Engineer: Which surface does our antibody Fv cover on this target, a phage-like protein from Yersinia?

Target, possibly one domain of the protein: MADKLIRLASNCSVMASDILSVEVNCNGYIVVTTSAGKYDAEVGYGELTYQARDRLINEINKALE

Starting design: VH: QVQLVQSGAEVKKPGASVKVSCKASGYGILFSDIHWVRQAPGQGLEWMGRILIRIGDTKYAPRLQDRVTMTRDTSTSTVYMELSSLRSEDTAVYYCAREKSPSPKYWGQGTTVTVSS VL: DVVMTQSPLSLPVTLGQPASISCKSSQSLLFPDGTNLLNWFQQRPGQSPRRLIYWASTRDSGVPDRFSGSGSGTDFTLKISRVEAEDVGVYYCMQSLQLPPTFGQGTRLEIK

Folding the sequences together gives this model.
Amino acid sequence: MADKLIRLASNCSVMASDILSVEVNCNGYIVVTTSAGKYDAEVGYGELTYQARDRLINEINKALE
Amino acid sequence: QVQLVQSGAEVKKPGASVKVSCKASGYGILFSDIHWVRQAPGQGLEWMGRILIRIGDTKYAPRLQDRVTMTRDTSTSTVYMELSSLRSEDTAVYYCAREKSPSPKYWGQGTTVTVSS
Amino acid sequence: DVVMTQSPLSLPVTLGQPASISCKSSQSLLFPDGTNLLNWFQQRPGQSPRRLIYWASTRDSGVPDRFSGSGSGTDFTLKISRVEAEDVGVYYCMQSLQLPPTFGQGTRLEIK
Repeated sequence: MADKLIRLASNCSVMASDILSVEVNCNGYIVVTTSAGKYDAEVGYGELTYQARDRLINEINKALE
Repeated sequence: QVQLVQSGAEVKKPGASVKVSCKASGYGILFSDIHWVRQAPGQGLEWMGRILIRIGDTKYAPRLQDRVTMTRDTSTSTVYMELSSLRSEDTAVYYCAREKSPSPKYWGQGTTVTVSS
Repeated sequence: DVVMTQSPLSLPVTLGQPASISCKSSQSLLFPDGTNLLNWFQQRPGQSPRRLIYWASTRDSGVPDRFSGSGSGTDFTLKISRVEAEDVGVYYCMQSLQLPPTFGQGTRLEIK
């Protein structure tokens, strides 16, 4: 059972197993829902919002393998 | 390889309900949005709603929200769409589709639902 | 609901010639990151829809480069530079910015 920290922002990381959803809201922010609450995730340099969402989901899936 | 396999064709009478299943496979399915889209004979595409498999969160098209229910079984990676109080205009092919941002990309084969008296 | 209007609704084309399909939305499809949430789908006879283009101009994997999308805001175009027999089918635009997502009525492409 693999579980890893997923970096959401420069000073925000959460355990992959705690992540419940990764959504884009109408204002263009990525909202990560966890067991402990909701956190915004950063869009990386040169990324579009939905690219960043897909990247995060891929990181989470890999961490939970 | 992403695949969506839907349940078989249904024939129903007006006033009945139908429940169509969509079994999803592929990497990362739990964090996926599964959409339902229908197409009446000779007509265009109509979005019905979507469900997030992991937590069961749903959004429905306003004009169907009082008759449609979407559910899932995470253990089998299967989503269900139930449409109640069927009318002849609900005759259509019903598709499930898995989103790959920003829109549906992987489509099931379609399920024909015929509503006739 | 955002109304998506396609033209023409029927498009007979000679093999090897270009084709162009217009899609207009009743509201801007511009998203805060500068992308347009406009998608194009192809539905061949008897088949499920296939996504061709997303973000107005980005081709999906496996889509031939003879397909191109353009436009911004409310006016969008799908072009096929040289129509092939396999391109027969119905083409739909779809906005994915506002709930509910909505489709155009479709453009039927036929070989004449």

Analyst: It covers a strand and its flanking loops, from I19 to G28, and a mostly helical stretch from L48 to E65. All structures and binding outcomes here are computed predictions, with no assay behind them. Binder residues carry HC or LC for heavy or light chain, and unprefixed residues are the target's. Numbering is sequential along each chain.

Engineer: What does HC S101Y do to the strength of the complex?

Analyst: It's predicted to weaken it greatly against the parent, meaning the best design so far. This CDR-H3 serine rests against Y50 and hydrogen-bonds to D54. The tyrosine variant has no reliable pose, so I can only infer that the ring is too bulky.

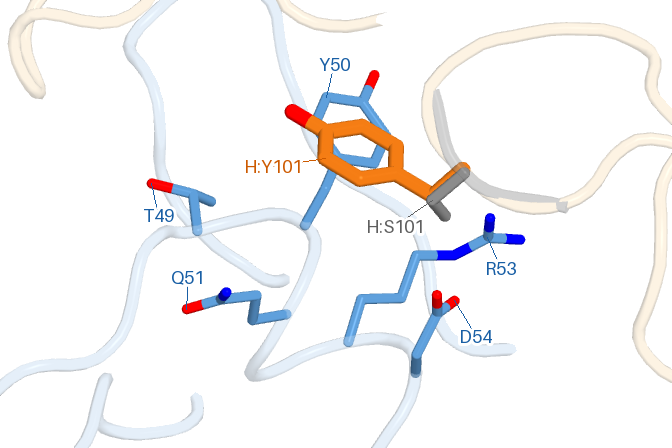
HC S101Y overlaid on the parent's pose near Y50 and D54, with the old side chain gray, the new one orange and target residues blue. Here and below, any dashes link polar atoms that lie close in one sampled model; the text counts only contacts that most of the models share.

Engineer: Gain, loss or no change from LC P32N?

Analyst: A predicted loss. The CDR-L1 proline lies against G28. Asparagine instead bonds to the N27 backbone, while neighboring LC F31 loses V24. Proline's rigidity may help position that ring.

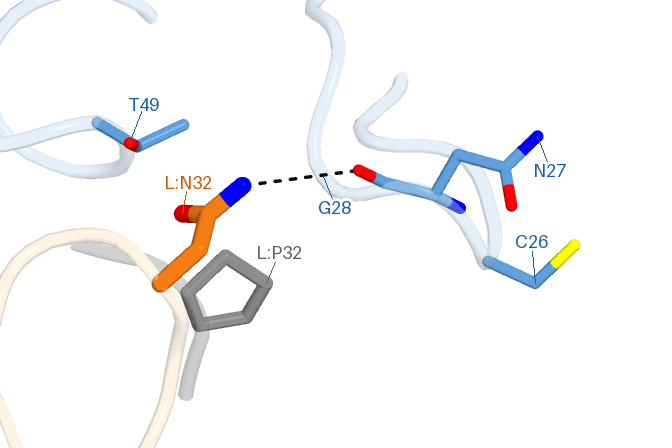
LC P32N beside target N27 and G28.

Engineer: What's the binding verdict on HC S101N?

Analyst: Unfavorable: weaker predicted binding. Asparagine keeps serine's partners and adds a hydrogen bond to the Y50 backbone, while the salt bridge from HC R50 to E23 disappears. As with tyrosine, I suspect a larger side chain fits poorly against the helix.

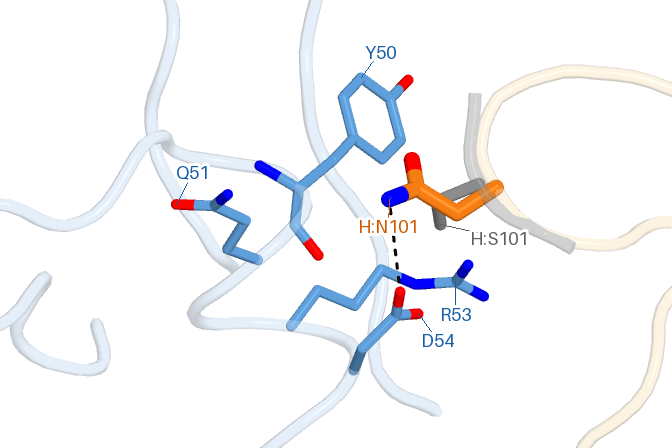
HC S101N beside target Y50 and D54.

Engineer: Is LC P32L + LC D33V + LC W55S neutral for binding?

Analyst: No, it's predicted to be very detrimental, and the variant can't be placed reliably. It removes the proline against G28, the aspartate hydrogen-bonded to T49, and the CDR-L2 tryptophan covering L48 and Q51. Valine's side chain can't hydrogen-bond and serine covers little surface, but this trial can't apportion blame.

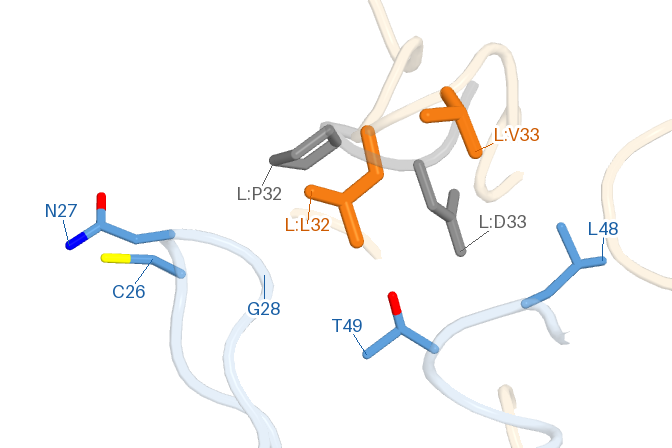
LC P32L + LC D33V overlaid on the parent's pose near target G28, L48 and T49.

Engineer: Would swapping the parent for HC R54G + HC I55P + LC F31Y improve our hit?

Analyst: No, a predicted setback. In CDR-H2, glycine gives up arginine's bond to the I19 backbone and its contact with L20, while proline still meets L20 as isoleucine does. LC Y31 bonds to the N25 backbone and reaches C26 but leaves Y50. A new salt bridge from HC K59 to E23 apparently doesn't compensate, and no single cause is isolated.

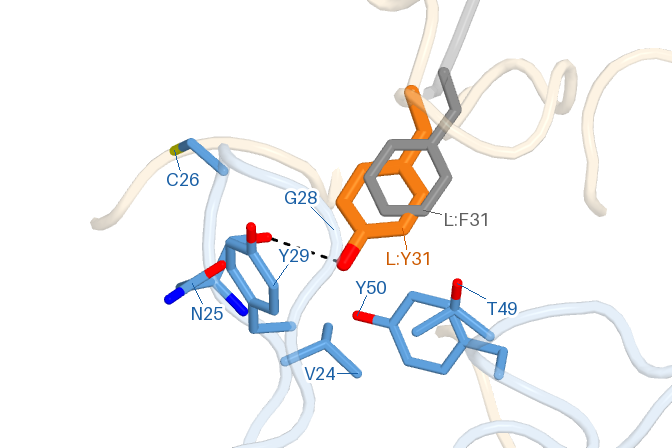
LC F31Y among target V24, N25, C26 and Y50.

Engineer: Is binding lost, kept or gained with HC L52D?

Analyst: Predicted binding declines sharply. This CDR-H2 leucine only grazes S21, and the variant's pose is uncertain, so contacts explain little. Perhaps a charge is costly to bury here.

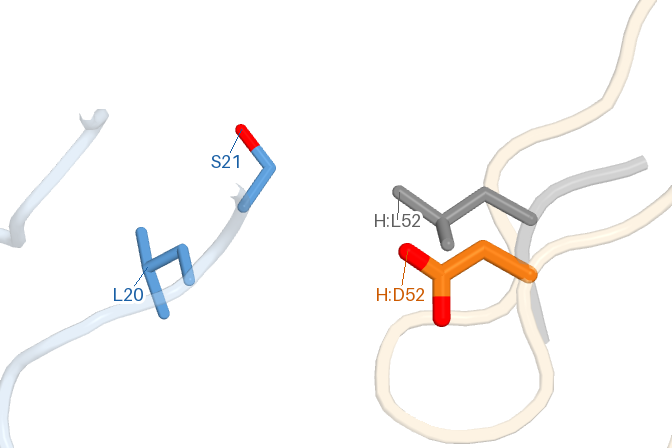
HC L52D beside target L20 and S21.

Engineer: What does HC G28T do to the strength of the complex?

Analyst: Weakens it, by prediction. The CDR-H1 glycine hardly meets N61. Threonine bonds to it through the binder's backbone, while HC Y27 loses its hold on N61, K62 and E65. The loop may prefer glycine's flexibility, though the contacts don't establish the cause.

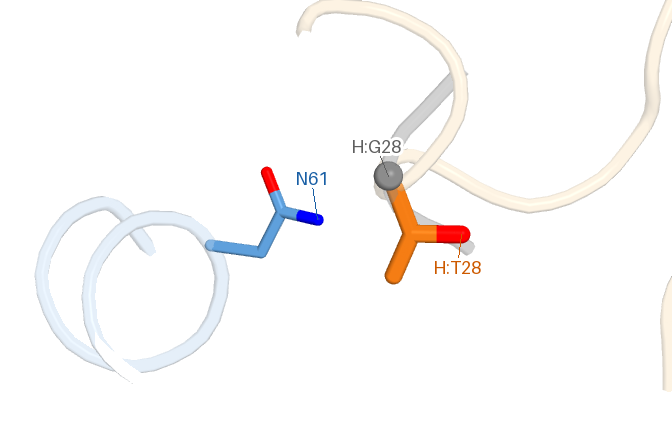
HC G28T beside target N61.

Engineer: Gain, loss or no change from HC D33Y?

Analyst: A predicted gain, so this becomes the parent. The CDR-H1 aspartate only brushes R53. Tyrosine hydrogen-bonds to E23 and the V22 backbone and lies against E23 and I57. Spanning strand and helix probably helps, as may removing a negative charge near E23. HC L30 also gains N61 and L64, and HC F31 gains V22. HC Y27 loses the same contacts as in the previous trial, so they look dispensable.

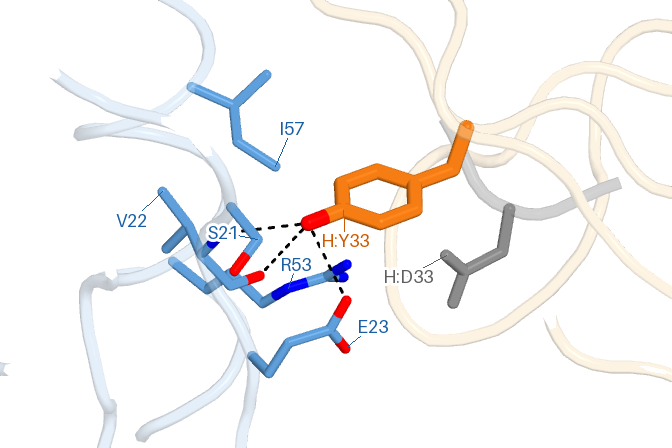
HC D33Y among target V22, E23, R53 and I57.

Engineer: What's the binding verdict on HC F31Y?

Analyst: Unfavorable: weaker predicted binding than the new parent. This CDR-H1 phenylalanine sits in a largely hydrophobic patch including I19, V22, I57 and I60. Tyrosine bonds to the I19 backbone and reaches L64 but leaves S21 and V22. HC Y27 regains its contacts, while HC L30 loses its own and HC Y33 loses its V22 bond. The hydroxyl may force the loop to sit differently.

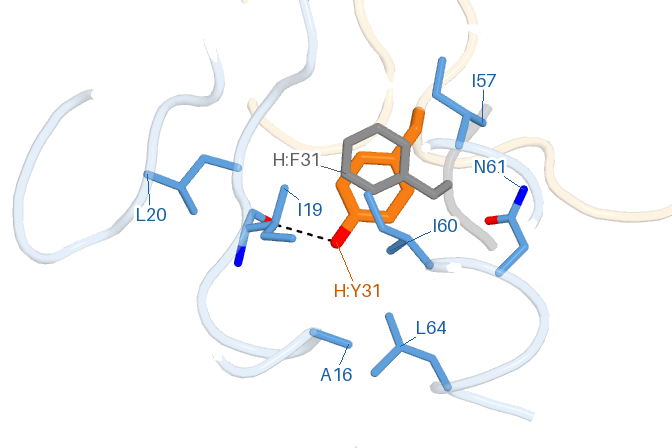
HC F31Y among target I19, I57, I60 and L64.

Engineer: Is HC L30N + HC S101N + LC P32L a neutral change?

Analyst: No, it's predicted to be strongly detrimental, with no trustworthy pose. In the parent, HC L30 touches L64, HC S101 bonds to R53 and D54, and LC P32 skims the loop around N27. HC S101N is unfavorable alone in the starting design and may contribute, but so may the others.

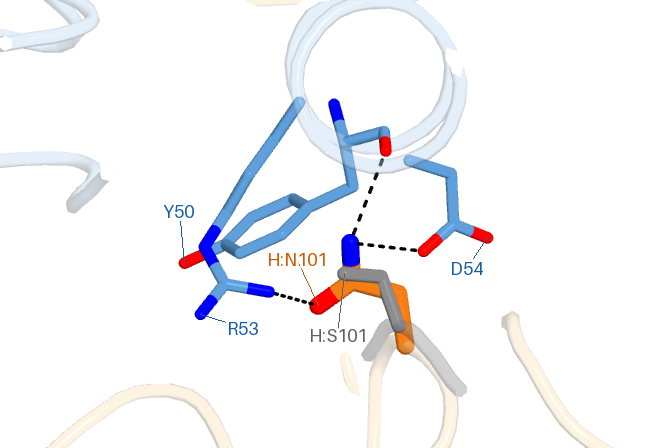
HC S101N near target Y50, R53 and D54.

Engineer: Would swapping the parent for HC K100Q improve our hit?

Analyst: No, it's a lateral change in predicted binding, and the parent stays. Lysine and glutamine both just brush D54 from CDR-H3, suggesting the charge contributes little in this parent.

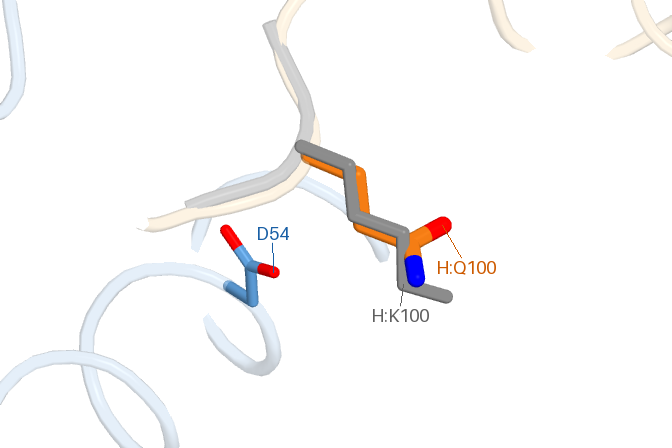
HC K100Q beside target D54.

Engineer: Is binding lost, kept or gained with HC I55L + LC F31Y + LC T35H?

Analyst: Predicted binding falls steeply. HC L55 still meets L20, LC H35 in CDR-L1 still meets L48, and LC Y31 keeps its packing while adding bonds to the N25 and G28 backbones. Elsewhere, LC D33 loses a bond to T49, HC S101 loses its backbone bond to D54, and HC R54 leaves S17. Those shifts don't clearly explain so large a drop.

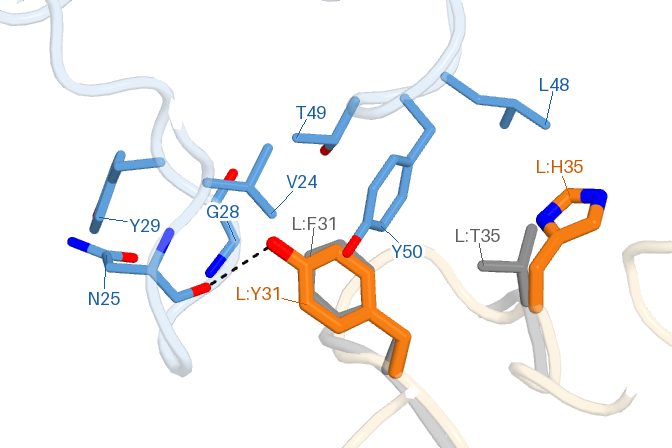
LC F31Y + LC T35H near target N25, G28, L48 and T49.

Engineer: What does HC I29F do to the strength of the complex?

Analyst: It's predicted to weaken it. The isoleucine scarcely reaches N61, and phenylalanine makes no lasting contact. Yet HC L30 loses N61 and L64, and HC Y33 loses its E23 bond. I infer that the larger ring distorts CDR-H1 and displaces its neighbors.

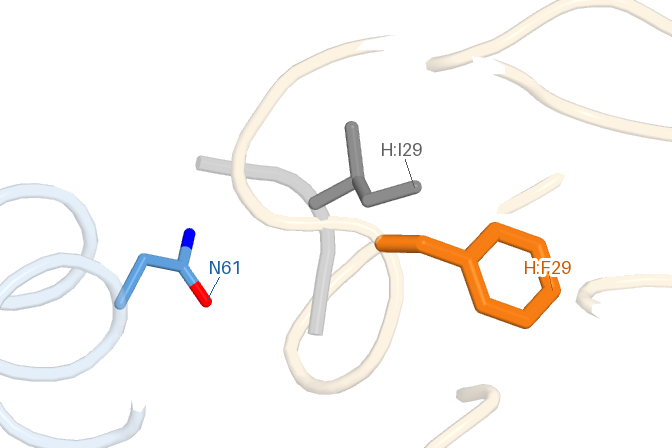
HC I29F near target N61.

Engineer: Gain, loss or no change from HC S32D?

Analyst: A predicted loss. This CDR-H1 serine has no stable target contact, and aspartate only grazes I57 and N61. HC F31 trades V22 for L64, and HC L30 again loses N61 and L64. The carboxylate may unsettle the loop without finding a good partner.

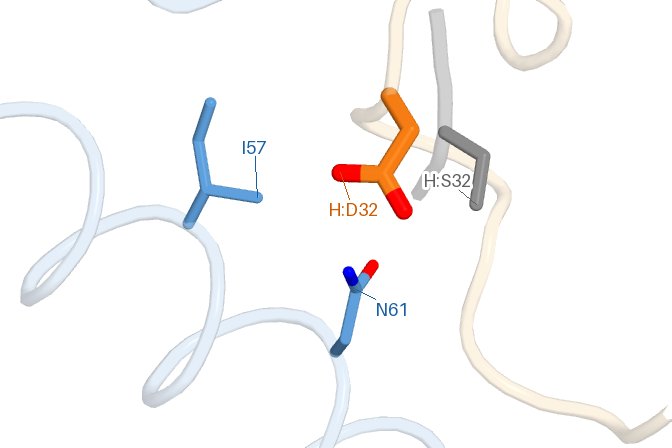
HC S32D near target I57 and N61.

Engineer: What's the binding verdict on HC F31L + HC S32D + LC P101W?

Analyst: Favorable: much stronger predicted binding, and all three replacements carry forward. HC L31 covers less of the strand than phenylalanine but keeps S21, I57, I60 and its backbone bond to N61. HC D32 now hydrogen-bonds to N61. In CDR-L3, neither proline nor tryptophan contacts the target steadily, so any effect there is presumably indirect.

Elsewhere, HC K100 settles against D54 and bonds to N58, and HC R54 gains L20. HC Y33 loses its V22 bond and I57 contact, and the HC R50 salt bridge goes. Perhaps the smaller leucine lets aspartate reach its partner, but no replacement can take the credit alone.

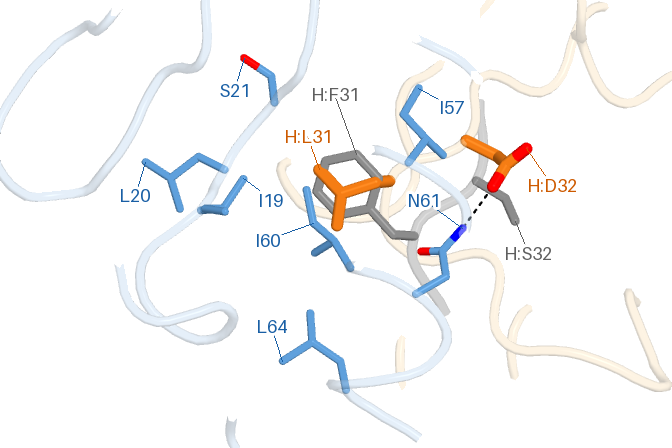
HC F31L + HC S32D among target S21, I57, I60 and N61.

Engineer: Which design is best overall?

Analyst: The one carrying HC F31L + HC S32D + HC D33Y + LC P101W. It's predicted to bind far better than the start, with a confidently modelled interface.

Final design: VH: QVQLVQSGAEVKKPGASVKVSCKASGYGILLDYIHWVRQAPGQGLEWMGRILIRIGDTKYAPRLQDRVTMTRDTSTSTVYMELSSLRSEDTAVYYCAREKSPSPKYWGQGTTVTVSS VL: DVVMTQSPLSLPVTLGQPASISCKSSQSLLFPDGTNLLNWFQQRPGQSPRRLIYWASTRDSGVPDRFSGSGSGTDFTLKISRVEAEDVGVYYCMQSLQLPWTFGQGTRLEIK

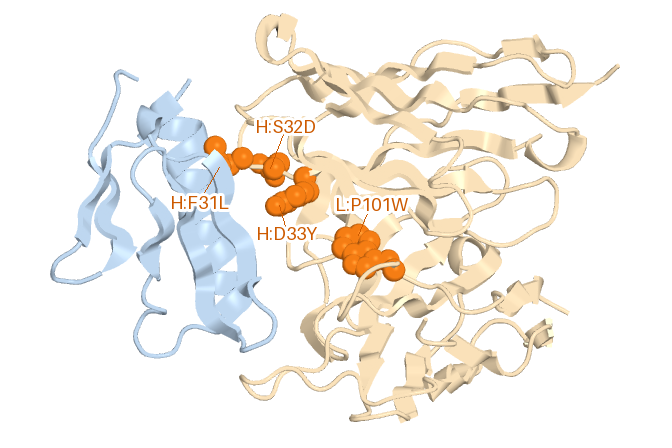
The whole final complex, with the target pale blue, the binder pale orange and side chains that differ from the start as orange spheres.

Engineer: So what does this target want from a binder?

Analyst: The predictions favor a CDR-H1 that spans strand and helix: tyrosine at HC 33 against E23, hydrophobic side chains at HC 30 and HC 31 against L64, I57 and I60, and hydrogen bonds to N61. HC D33Y is the only replacement shown to help alone. Aspartate at HC 32 is favored only alongside HC L31 and LC W101.

Around that, they favor HC R54 and HC I55 on L20, acidic HC E99 paired with R53, and a small HC S101 beside D54. In the light chain, aromatic LC F31 and LC W55 cover the surface around Y50, and LC D33 hydrogen-bonds to T49.

They disfavor larger side chains at HC 28, HC 29 and HC 101, tyrosine at HC 31, aspartate at HC 52, and replacing LC P32. LC F31Y is suspect, though it appears only in combinations. An added hydrogen bond is not enough by itself, since several variants gain one, lose contacts elsewhere, and are predicted to bind more weakly.